Binder design review: EKC/KEOPS complex subunit CGI121 from Malassezia

Target sequence: METVCLPDAFPRAYRCVYMAQFEGVRNGGELRDALIRASKADDDAERRRVDFAFVDARLVQSRQQLMTAIVQAIVGAMRRDPKRPDAEVGLKTPSIHSDLLWTLHSNNNIAEALRRFGVSRTTRTLILVRVAPPLDAGELVQHMTQLVDGTLQTRGLSLPSPALATQIPRKSMPSSVLWSHPST

Starting minibinder sequence: DFFGGLSPEEREEMLEELEAEMEDLDLKILAWKAMFKDNMEEAEEQLRAYRLEREAFEELYEELKKRNQ

Predicted structure:
């Protein structure tokens, strides 16, 4: 399991990122069903049991793609939404972990993001991401291994790096083409 | 002049949005450095991209701010 803790500029709620990869996963369908039940549950215990981003690794093209999505979800959550008064955080979905899946897809459709990047019956390689206050790493690993029927990778994430020759600086074209009035 | 058609209220809203985008990019740079602390060579392309984007927003901010004066 990989652990990264962010600087004090970040709220304690988002202070640490825990990432684990499982291979040979056999219960992807059960995990998807548990997530659906937790989204409808009145009981916080059911939500806490599956409070992770469950990412199907087949559709993750690179380590950088995943890390970009995690960073965007956390920074986005820190930005208050003026259309949601009294919101404690700037989440677009009910949790930081569903916001992470939403940012992986790069569009405004959480159902499609979950369909493409979320865990499914056919998932064999699964990445769990937990954004949280500092946690006991041993207890978290025990929780993950009780939840996922598969083999935890001891080396952390095994994702490809981007192709060496395809990295080009973003063009600066800010004025007439890229900037427009926000729509509701 | 692309910005000349904005009302004073629209210009102020755009200035606030540009400030928020730059603050978001500053936080992304800090988080990204933490995420790749042990492999900064792998991180450099994305850091360069964040810095370029921040510079572009800063240029827009300064241009729009001149028109408010």
């Amino acid at each position: 399991m990989e652990t990264v803790c962010l600087p004090d500029a970040f709220p304690r709620a988002y202070r640490c990122v825990y990432m684990a990869q499982f291979e040979g996963v056999r219960n992807g369908g059960e995990l998807r069903d548990a997530l659906i039940r937790a989204s409808k549950a009145d009981d916080d215990a059911e939500r806490r049991r599956v409070d992770f981003a469950f990412v199907d690794a087949r559709l993750v093209q690179s380590r950088q793609q995943l890390m970009t999505a995690i960073v965007q979800a956390i920074v986005g959550a820190m930005r208050r939404d003026p259309k949601r008064p009294d919101a404690e955080v700037g989440l677009k979905t009910p949790s930081i972990h569903s916001d992470l899946l939403w940012t992986l897809h790069s569009n405004n459709n959480i159902a499609e993001a979950l369909r493409r990047f979320g865990v499914s019956r056919t998932t064999r390689t699964l990445i769990l991401v937990r954004v949280a206050p500092p946690l006991d790493a041993g207890e978290l690993v025990q929780h993950m291994t009780q939840l996922v029927d598969g083999t935890l990778q001891t080396r952390g994430l095994s994702l490809p790096s981007p192709a060496l020759a395809t990295q080009i600086p973003r063009k600066s074209m800010p004025s007439s083409v890229l900037w427009s009035h926000p729509s509701t | 002049d692309f910005f000349g058609g904005l009302s004073p209220e629209e210009r102020e809203e755009m200035l606030e949005e540009l400030e928020a985008e730059m603050e978001d990019l500053d936080l992304k740079i800090l988080a990204w450095k933490a995420m790749f602390k042990d492999n900064m060579e792998e991180a450099e392309e994305q850091l360069r991209a964040y810095r370029l984007e921040r510079e572009a927003f800063e240029e827009l901010y300064e241009e729009l701010k001149k028109r408010n004066q």

None of these binders was made or assayed, so every structure and binding effect described here is a prediction.

Design 1 introduced p.Glu23Arg and p.Asp24Gln into the binder's first helix. Glu23 had no stable contact with the target, while Asp24 lay against target Val75 and formed a salt bridge with Arg79. The pair was predicted to improve binding and became the baseline. In a shifted pose, Gln24 rested on both target residues and hydrogen-bonded to the Val75 backbone, and binder Leu30 reached target Phe10. Arg23 sat near the like charge of target Arg80, so the glutamine seemed the likelier source of the gain, though neither substitution was tried alone.

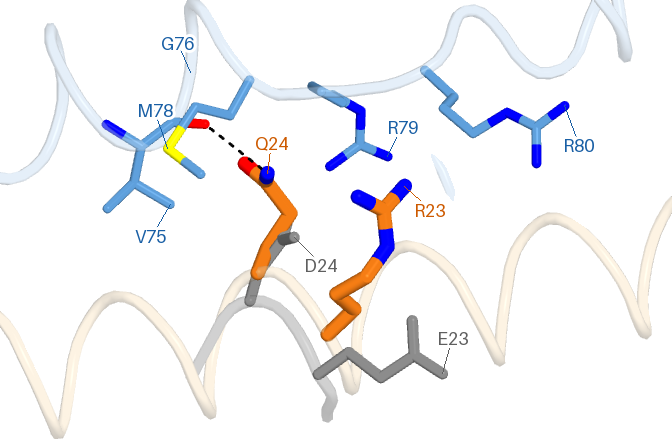
Substitutions p.Asp24Gln and p.Glu23Arg near target Val75, Arg79 and Arg80, with old side chains in gray, new ones in orange and target residues in blue. Here and below, any dashes link polar atoms that lie close in one sampled model; some don't hold up in repeat predictions, and the text doesn't count them.

Design 2 applied p.Glu45Ala to a second-helix residue with no lasting target contact. Predicted binding was essentially unchanged, and the baseline stayed. The pose moved, but alanine found no partner either, suggesting that this side chain mattered little to the interface.

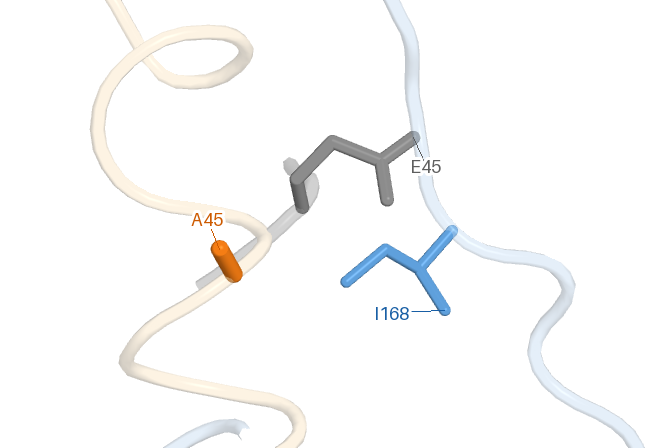
Substitution p.Glu45Ala, shown with target Ile168.

Design 3 combined p.Lys28Met and p.Leu30Glu in the first helix, where Lys28 lay across target Val71 and Val75 and Leu30 met Phe10. It was level with the baseline by the score and was not kept. Met28 added target Gln72, and the shifted pose brought binder Glu21 and Leu25 to target Arg170, but Glu30 only grazed Phe10. A gain at one position may have offset a loss at the other.

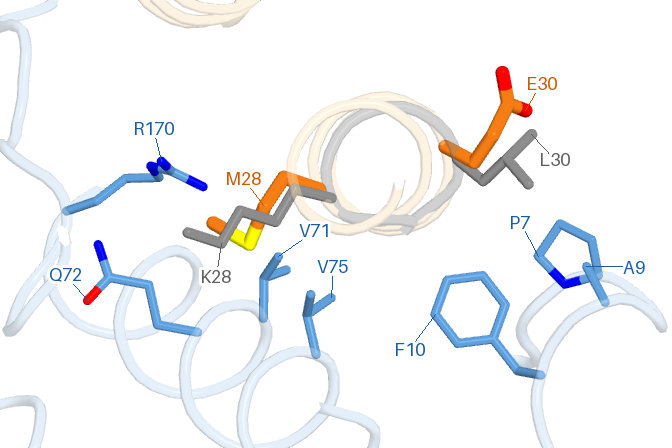
Substitutions p.Lys28Met and p.Leu30Glu with target Phe10, Val71, Gln72 and Val75.

Design 4 made the single substitution p.Trp32Leu, replacing a first-helix ring that rested on target Met67 and Thr68. This binder was predicted to bind more tightly and became the baseline. Leu32 contacted target Val71, and the binder resettled with Leu30 against target Pro7, Met35 against Val17 and Gln46 against Thr68. The smaller hydrophobic side chain probably let both helices seat more closely.

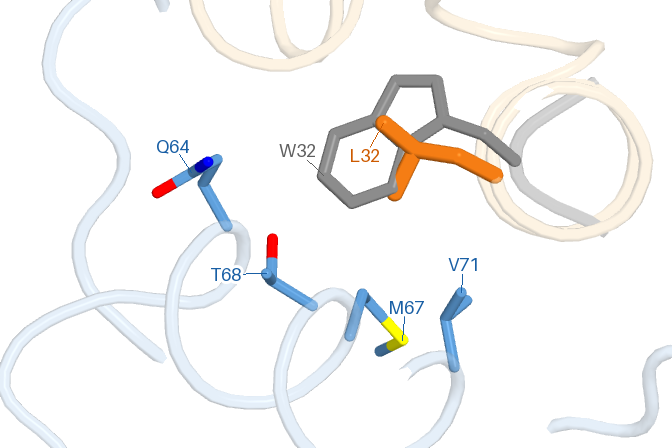
Substitution p.Trp32Leu beside target Met67, Thr68 and Val71.

In design 5, p.Tyr50Met replaced a second-helix tyrosine that only brushed target Thr68, Val71 and Gln72. The result was inferior by the score and was dropped. Met50 held no contact, and in the altered pose binder Leu30 left target Pro7 and Phe10, while Gln46 traded its packing against target Thr68 for a hydrogen bond. Despite its light contacts, the ring may have helped set the binder's orientation.

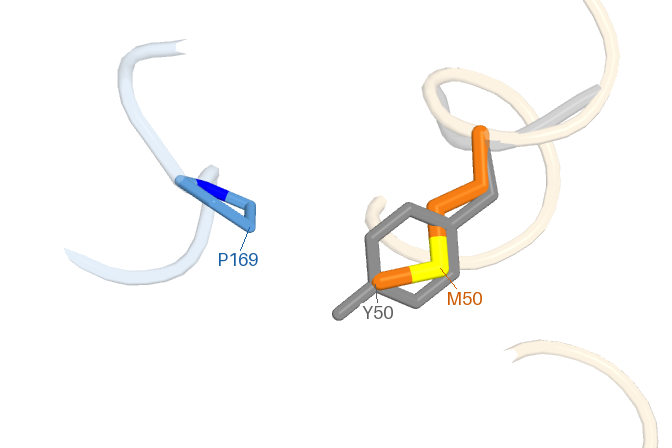
Substitution p.Tyr50Met with target Pro169, the old binder superimposed on the new pose.

Design 6 paired p.Gln24Ile with p.Glu42His. Gln24 supplied the hydrogen bond to the target's Val75 backbone, and Glu42, in the second helix, supplied one to target Ser161. The pair was predicted to impair binding and was set aside. Ile24 still lay against target Val75 and Arg79, but its side chain could not hydrogen-bond, and His42 only skimmed Gln64 and Ser161. Binder Leu32 and Gln46 also lost their packing. The missing hydrogen bonds were a plausible cause, though their separate costs were unresolved.

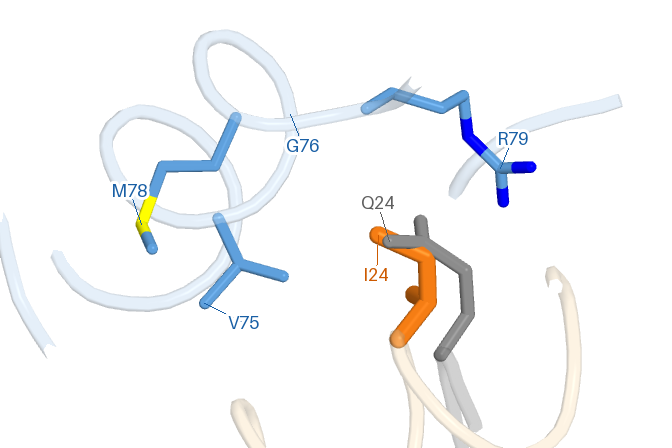
Substitution p.Gln24Ile next to target Val75 and Arg79.

Design 7 carried p.Glu21Arg, p.Leu27Ala and p.Phe36Ile along the first helix. Glu21 formed a salt bridge with target Arg79, Leu27 nestled among Phe10, Val75 and Met78, and Phe36 covered Gln64 and Met67. The variant was predicted to bind far more weakly and was discarded. No reliable pose emerged. Placing a positive charge by an arginine and shrinking hydrophobic side chains could each have contributed.

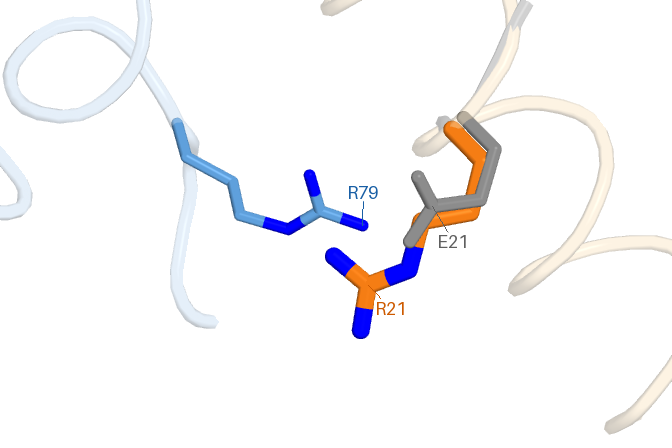
Substitution p.Glu21Arg near target Arg79, with the variant placed on the earlier design's pose.

Design 8 brought together p.Leu30Val, p.Ala31Val and p.Phe36Tyr. In the baseline, Leu30 touched target Pro7 and Phe10, Ala31 touched Phe10 and Val71, and Phe36 touched Gln64 and Met67. By the score it was far inferior, and the baseline stood. Both valines kept their predecessors' partners, and Val31 added target Leu6, while Tyr36 lost target Gln64 and binder Met35 lost target Val17. These modest changes did not explain so large a drop, although valine's low helix propensity or crowding at position 31 might have played a part.

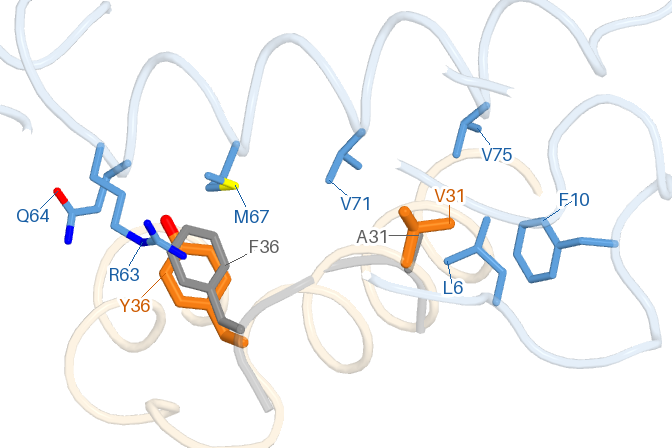
Substitutions p.Ala31Val and p.Phe36Tyr with target Leu6, Phe10, Gln64, Met67 and Val71, the old binder superimposed on the new pose.

Design 9 tested p.Glu42Gln alone, neutralizing the side chain that hydrogen-bonded to target Ser161. Predicted binding hardly moved, and the substitution was not adopted. Residue 42 instead made a backbone hydrogen bond with target Gln64, so neither its charge nor the Ser161 contact appeared essential.

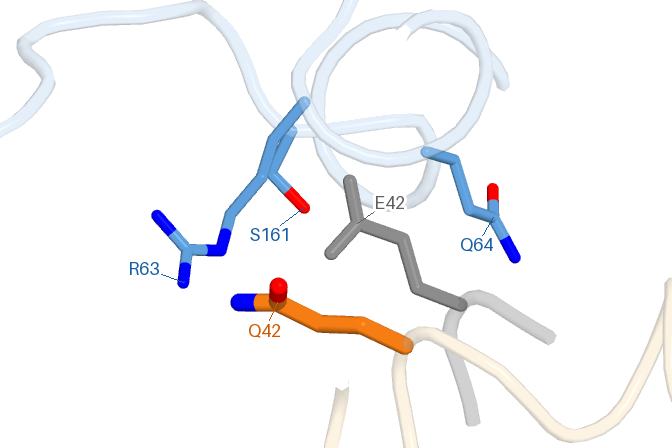
Substitution p.Glu42Gln among target Arg63, Gln64 and Ser161.

Design 10 introduced p.Lys28Gly, p.Met35Ser and p.Phe36Met. Lys28 lay on target Val71 and Val75, Met35 reached into a hydrophobic patch of Val4, Val17, Met19, Met67 and Ile70, and Phe36 sat on Gln64 and Met67. Together they were predicted to impair binding severely and were not retained. The binder could not be placed with confidence. Serine would leave the patch largely unfilled and glycine tends to destabilize helices, but no single substitution could be blamed.

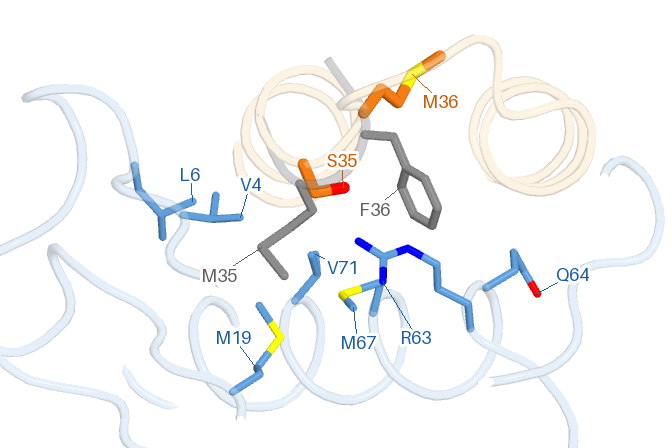
Substitutions p.Met35Ser and p.Phe36Met with target Val4, Met19, Gln64 and Met67, the variant placed on the earlier design's pose.

In design 11, p.Leu27Val and p.Ala31Met altered neighboring turns of the first helix. Both original residues met target Phe10, with Leu27 also against Val75 and Met78 and Ala31 against Val71. Much weaker binding was predicted, and the baseline remained. The model gave no dependable pose. Valine may have been too short for the leucine's site, and methionine too large for the alanine's.

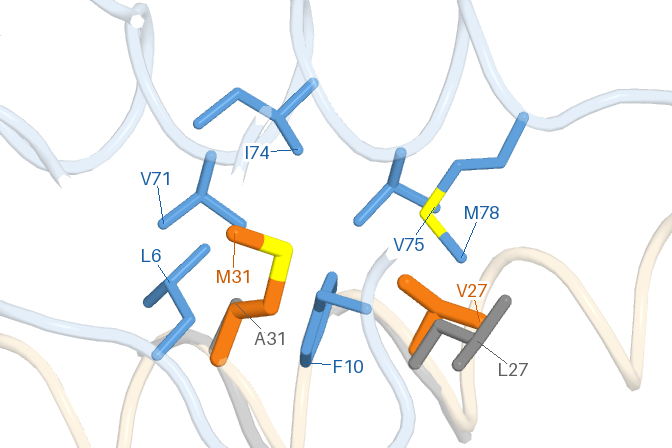
Substitutions p.Ala31Met and p.Leu27Val with target Phe10, Val71, Val75 and Met78, the variant placed on the earlier design's pose.

Design 12 used p.Glu42Asp to shorten the binder's hydrogen-bond partner for target Ser161. It was comparable to the baseline by the score and was not carried forward. In a shifted pose, Asp42 lost that bond and only brushed target Gln64. As with glutamine, this suggested that the Ser161 bond was dispensable, and it pointed toward position 24 as the costlier change in design 6.

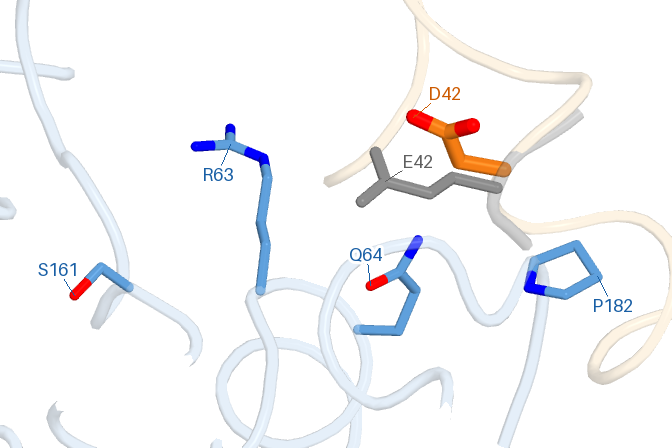
Substitution p.Glu42Asp near target Arg63, Gln64 and Ser161.

Design 13 combined p.Glu21Asp, p.Ala31Asn and p.Glu42Leu. The original residues provided, respectively, the salt bridge to target Arg79, close contact with Phe10 and Val71, and the hydrogen bond to Ser161. The combination proved far inferior by the score and was dropped. Its binding mode was too uncertain to read. Since position 42 had tolerated other changes, suspicion fell more on the shortened acid and on the larger, polar asparagine facing a hydrophobic surface.

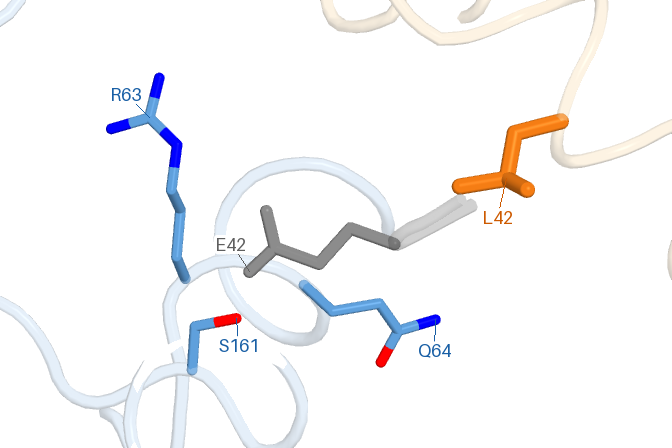
Substitution p.Glu42Leu with target Arg63, Gln64 and Ser161, the variant placed on the earlier design's pose.

Design 14 contained p.Leu27Phe, p.Ala31Ser and p.Glu42Asp, changing the leucine and alanine that shared target Phe10 and the glutamate bonded to Ser161. It was predicted to bind much more weakly and was not kept. Again, no trustworthy pose was found. Because p.Glu42Asp had been neutral alone, the likely causes were a bulky ring at 27, a hydroxyl in nonpolar surroundings at 31, or both.

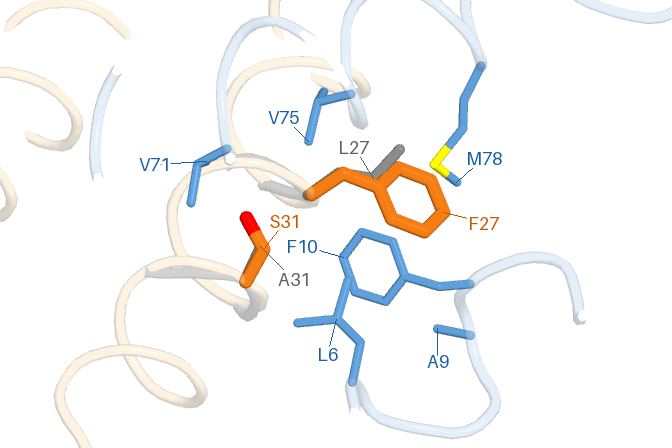
Substitutions p.Leu27Phe and p.Ala31Ser with target Phe10, Val71, Val75 and Met78, the variant placed on the earlier design's pose.

Design 15 made two conservative substitutions, p.Glu21Asp and p.Leu27Ile, at the salt bridge to target Arg79 and the contact with Phe10, Val75 and Met78. They were predicted to impair binding greatly, leaving the baseline in place. Ile27 kept the leucine's partners, and Asp21 kept the salt bridge while reaching target Pro174 and Ser176, though binder Leu32 lost target Val71. The contacts did not account for the size of the loss. Side-chain shape may have mattered, and both replacements favor helices less than the originals.

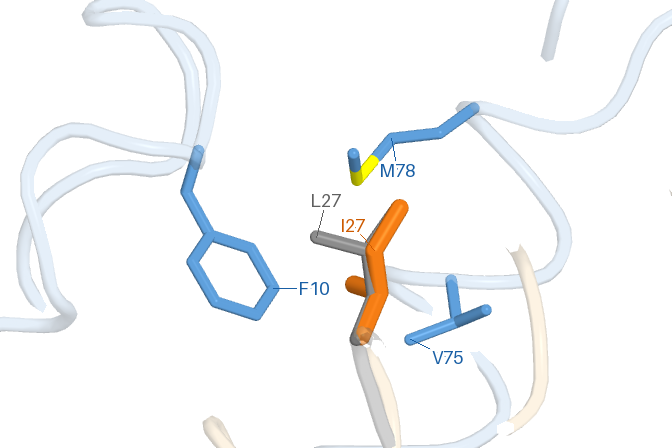
Substitution p.Leu27Ile against target Phe10, Val75 and Met78, the old binder superimposed on the new pose.

Design 16 joined p.Glu21Arg with p.Lys28His, replacing the acid paired with target Arg79 and the lysine spanning Val71 and Val75. Weaker binding was predicted, and the design was set aside. Arg21 had no stable partner and His28 retained only Val75. As the pose moved, binder Met35 gained target Val71, but Leu30 left Pro7 and Gln46 left Thr68. The lost salt bridge and thinner cover over the target's valines were both plausible causes.

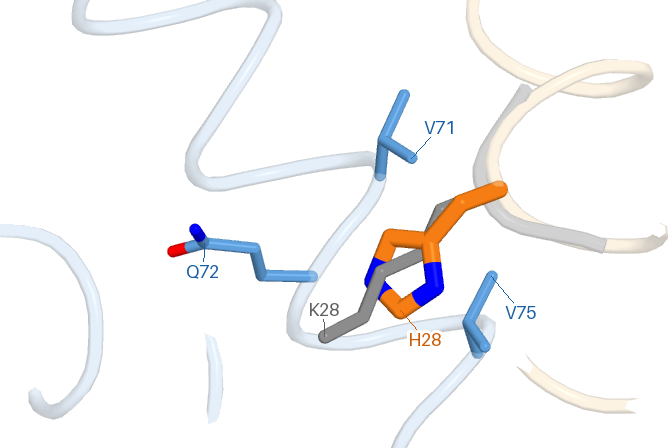
Substitution p.Lys28His beside target Val71, Gln72 and Val75.

Design 17 comprised p.Glu13Asp, p.Lys28Leu and p.Phe57Tyr. Glu13 in the first helix and Phe57 in the second had no persistent target contacts, while Lys28 lay over target Val71 and Val75. The design was superior by the score and became the baseline. Leu28 kept both valines and added target Gln72 and Arg170. In the shifted pose, binder Glu21 formed a salt bridge with Arg170 and Leu25 leaned against it. Asp13 still made no contact, and Tyr57 only skimmed target Arg170 and Trp179. Leucine plausibly suited the valines and removed a positive charge near Arg170, echoing the contacts seen with Met28, but its contribution was not isolated.

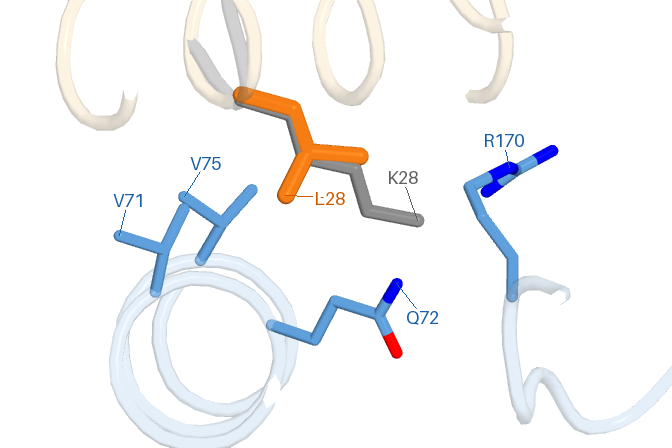
Substitution p.Lys28Leu with target Val71, Gln72, Val75 and Arg170, the old binder superimposed on the new pose.

Design 17 was the best overall, carrying p.Glu13Asp, p.Glu23Arg, p.Asp24Gln, p.Lys28Leu, p.Trp32Leu and p.Phe57Tyr. It was predicted to bind far more tightly than the starting binder, with a confidently modelled interface.

Final sequence: DFFGGLSPEEREDMLEELEAEMRQLDLLILALKAMFKDNMEEAEEQLRAYRLEREAYEELYEELKKRNQ

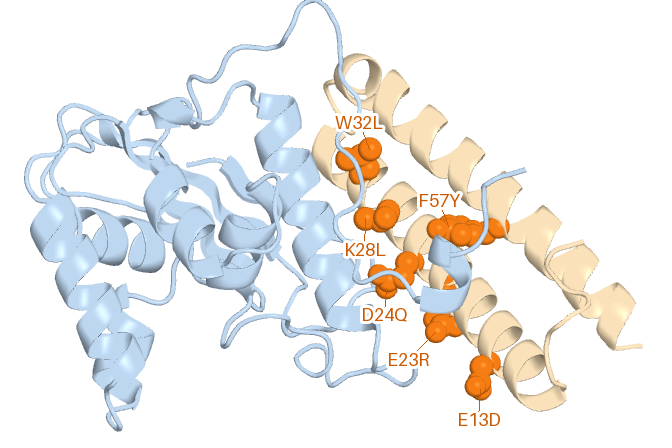
The final complex, with the target in pale blue, the binder in pale orange and the side chains that differ from the start as orange spheres.

The predictions favored a binder helix laying a hydrophobic face along the target's helix from Gln64 to Met78 and against Phe10. Binder Leu27 and Ala31 lay at the center, Met35 filled the patch around target Val17, Met19 and Ile70, and Phe36 covered Met67. Every design altering one of these positions fared far worse, although always with other substitutions present. The cautious choice was to keep them, avoiding added bulk or polarity at 31 and even isoleucine at 27. Leucine was preferred to tryptophan at 32 and was the best-supported choice at 28.

Around that core, the predictions favored glutamate at binder position 21, between target Arg79 and Arg170, and glutamine at 24, bonded to the Val75 backbone. Designs with arginine or aspartate at 21, or isoleucine at 24, all fared worse. On the binder's second helix, tyrosine was preferred to methionine at 50. In the final model it hydrogen-bonded to target Gln72, while binder Gln46 engaged target Ile168 and binder Glu53 paired with target Arg170. The clearest room for variation lay at position 42, which accepted glutamine or aspartate, and at 45, which accepted alanine.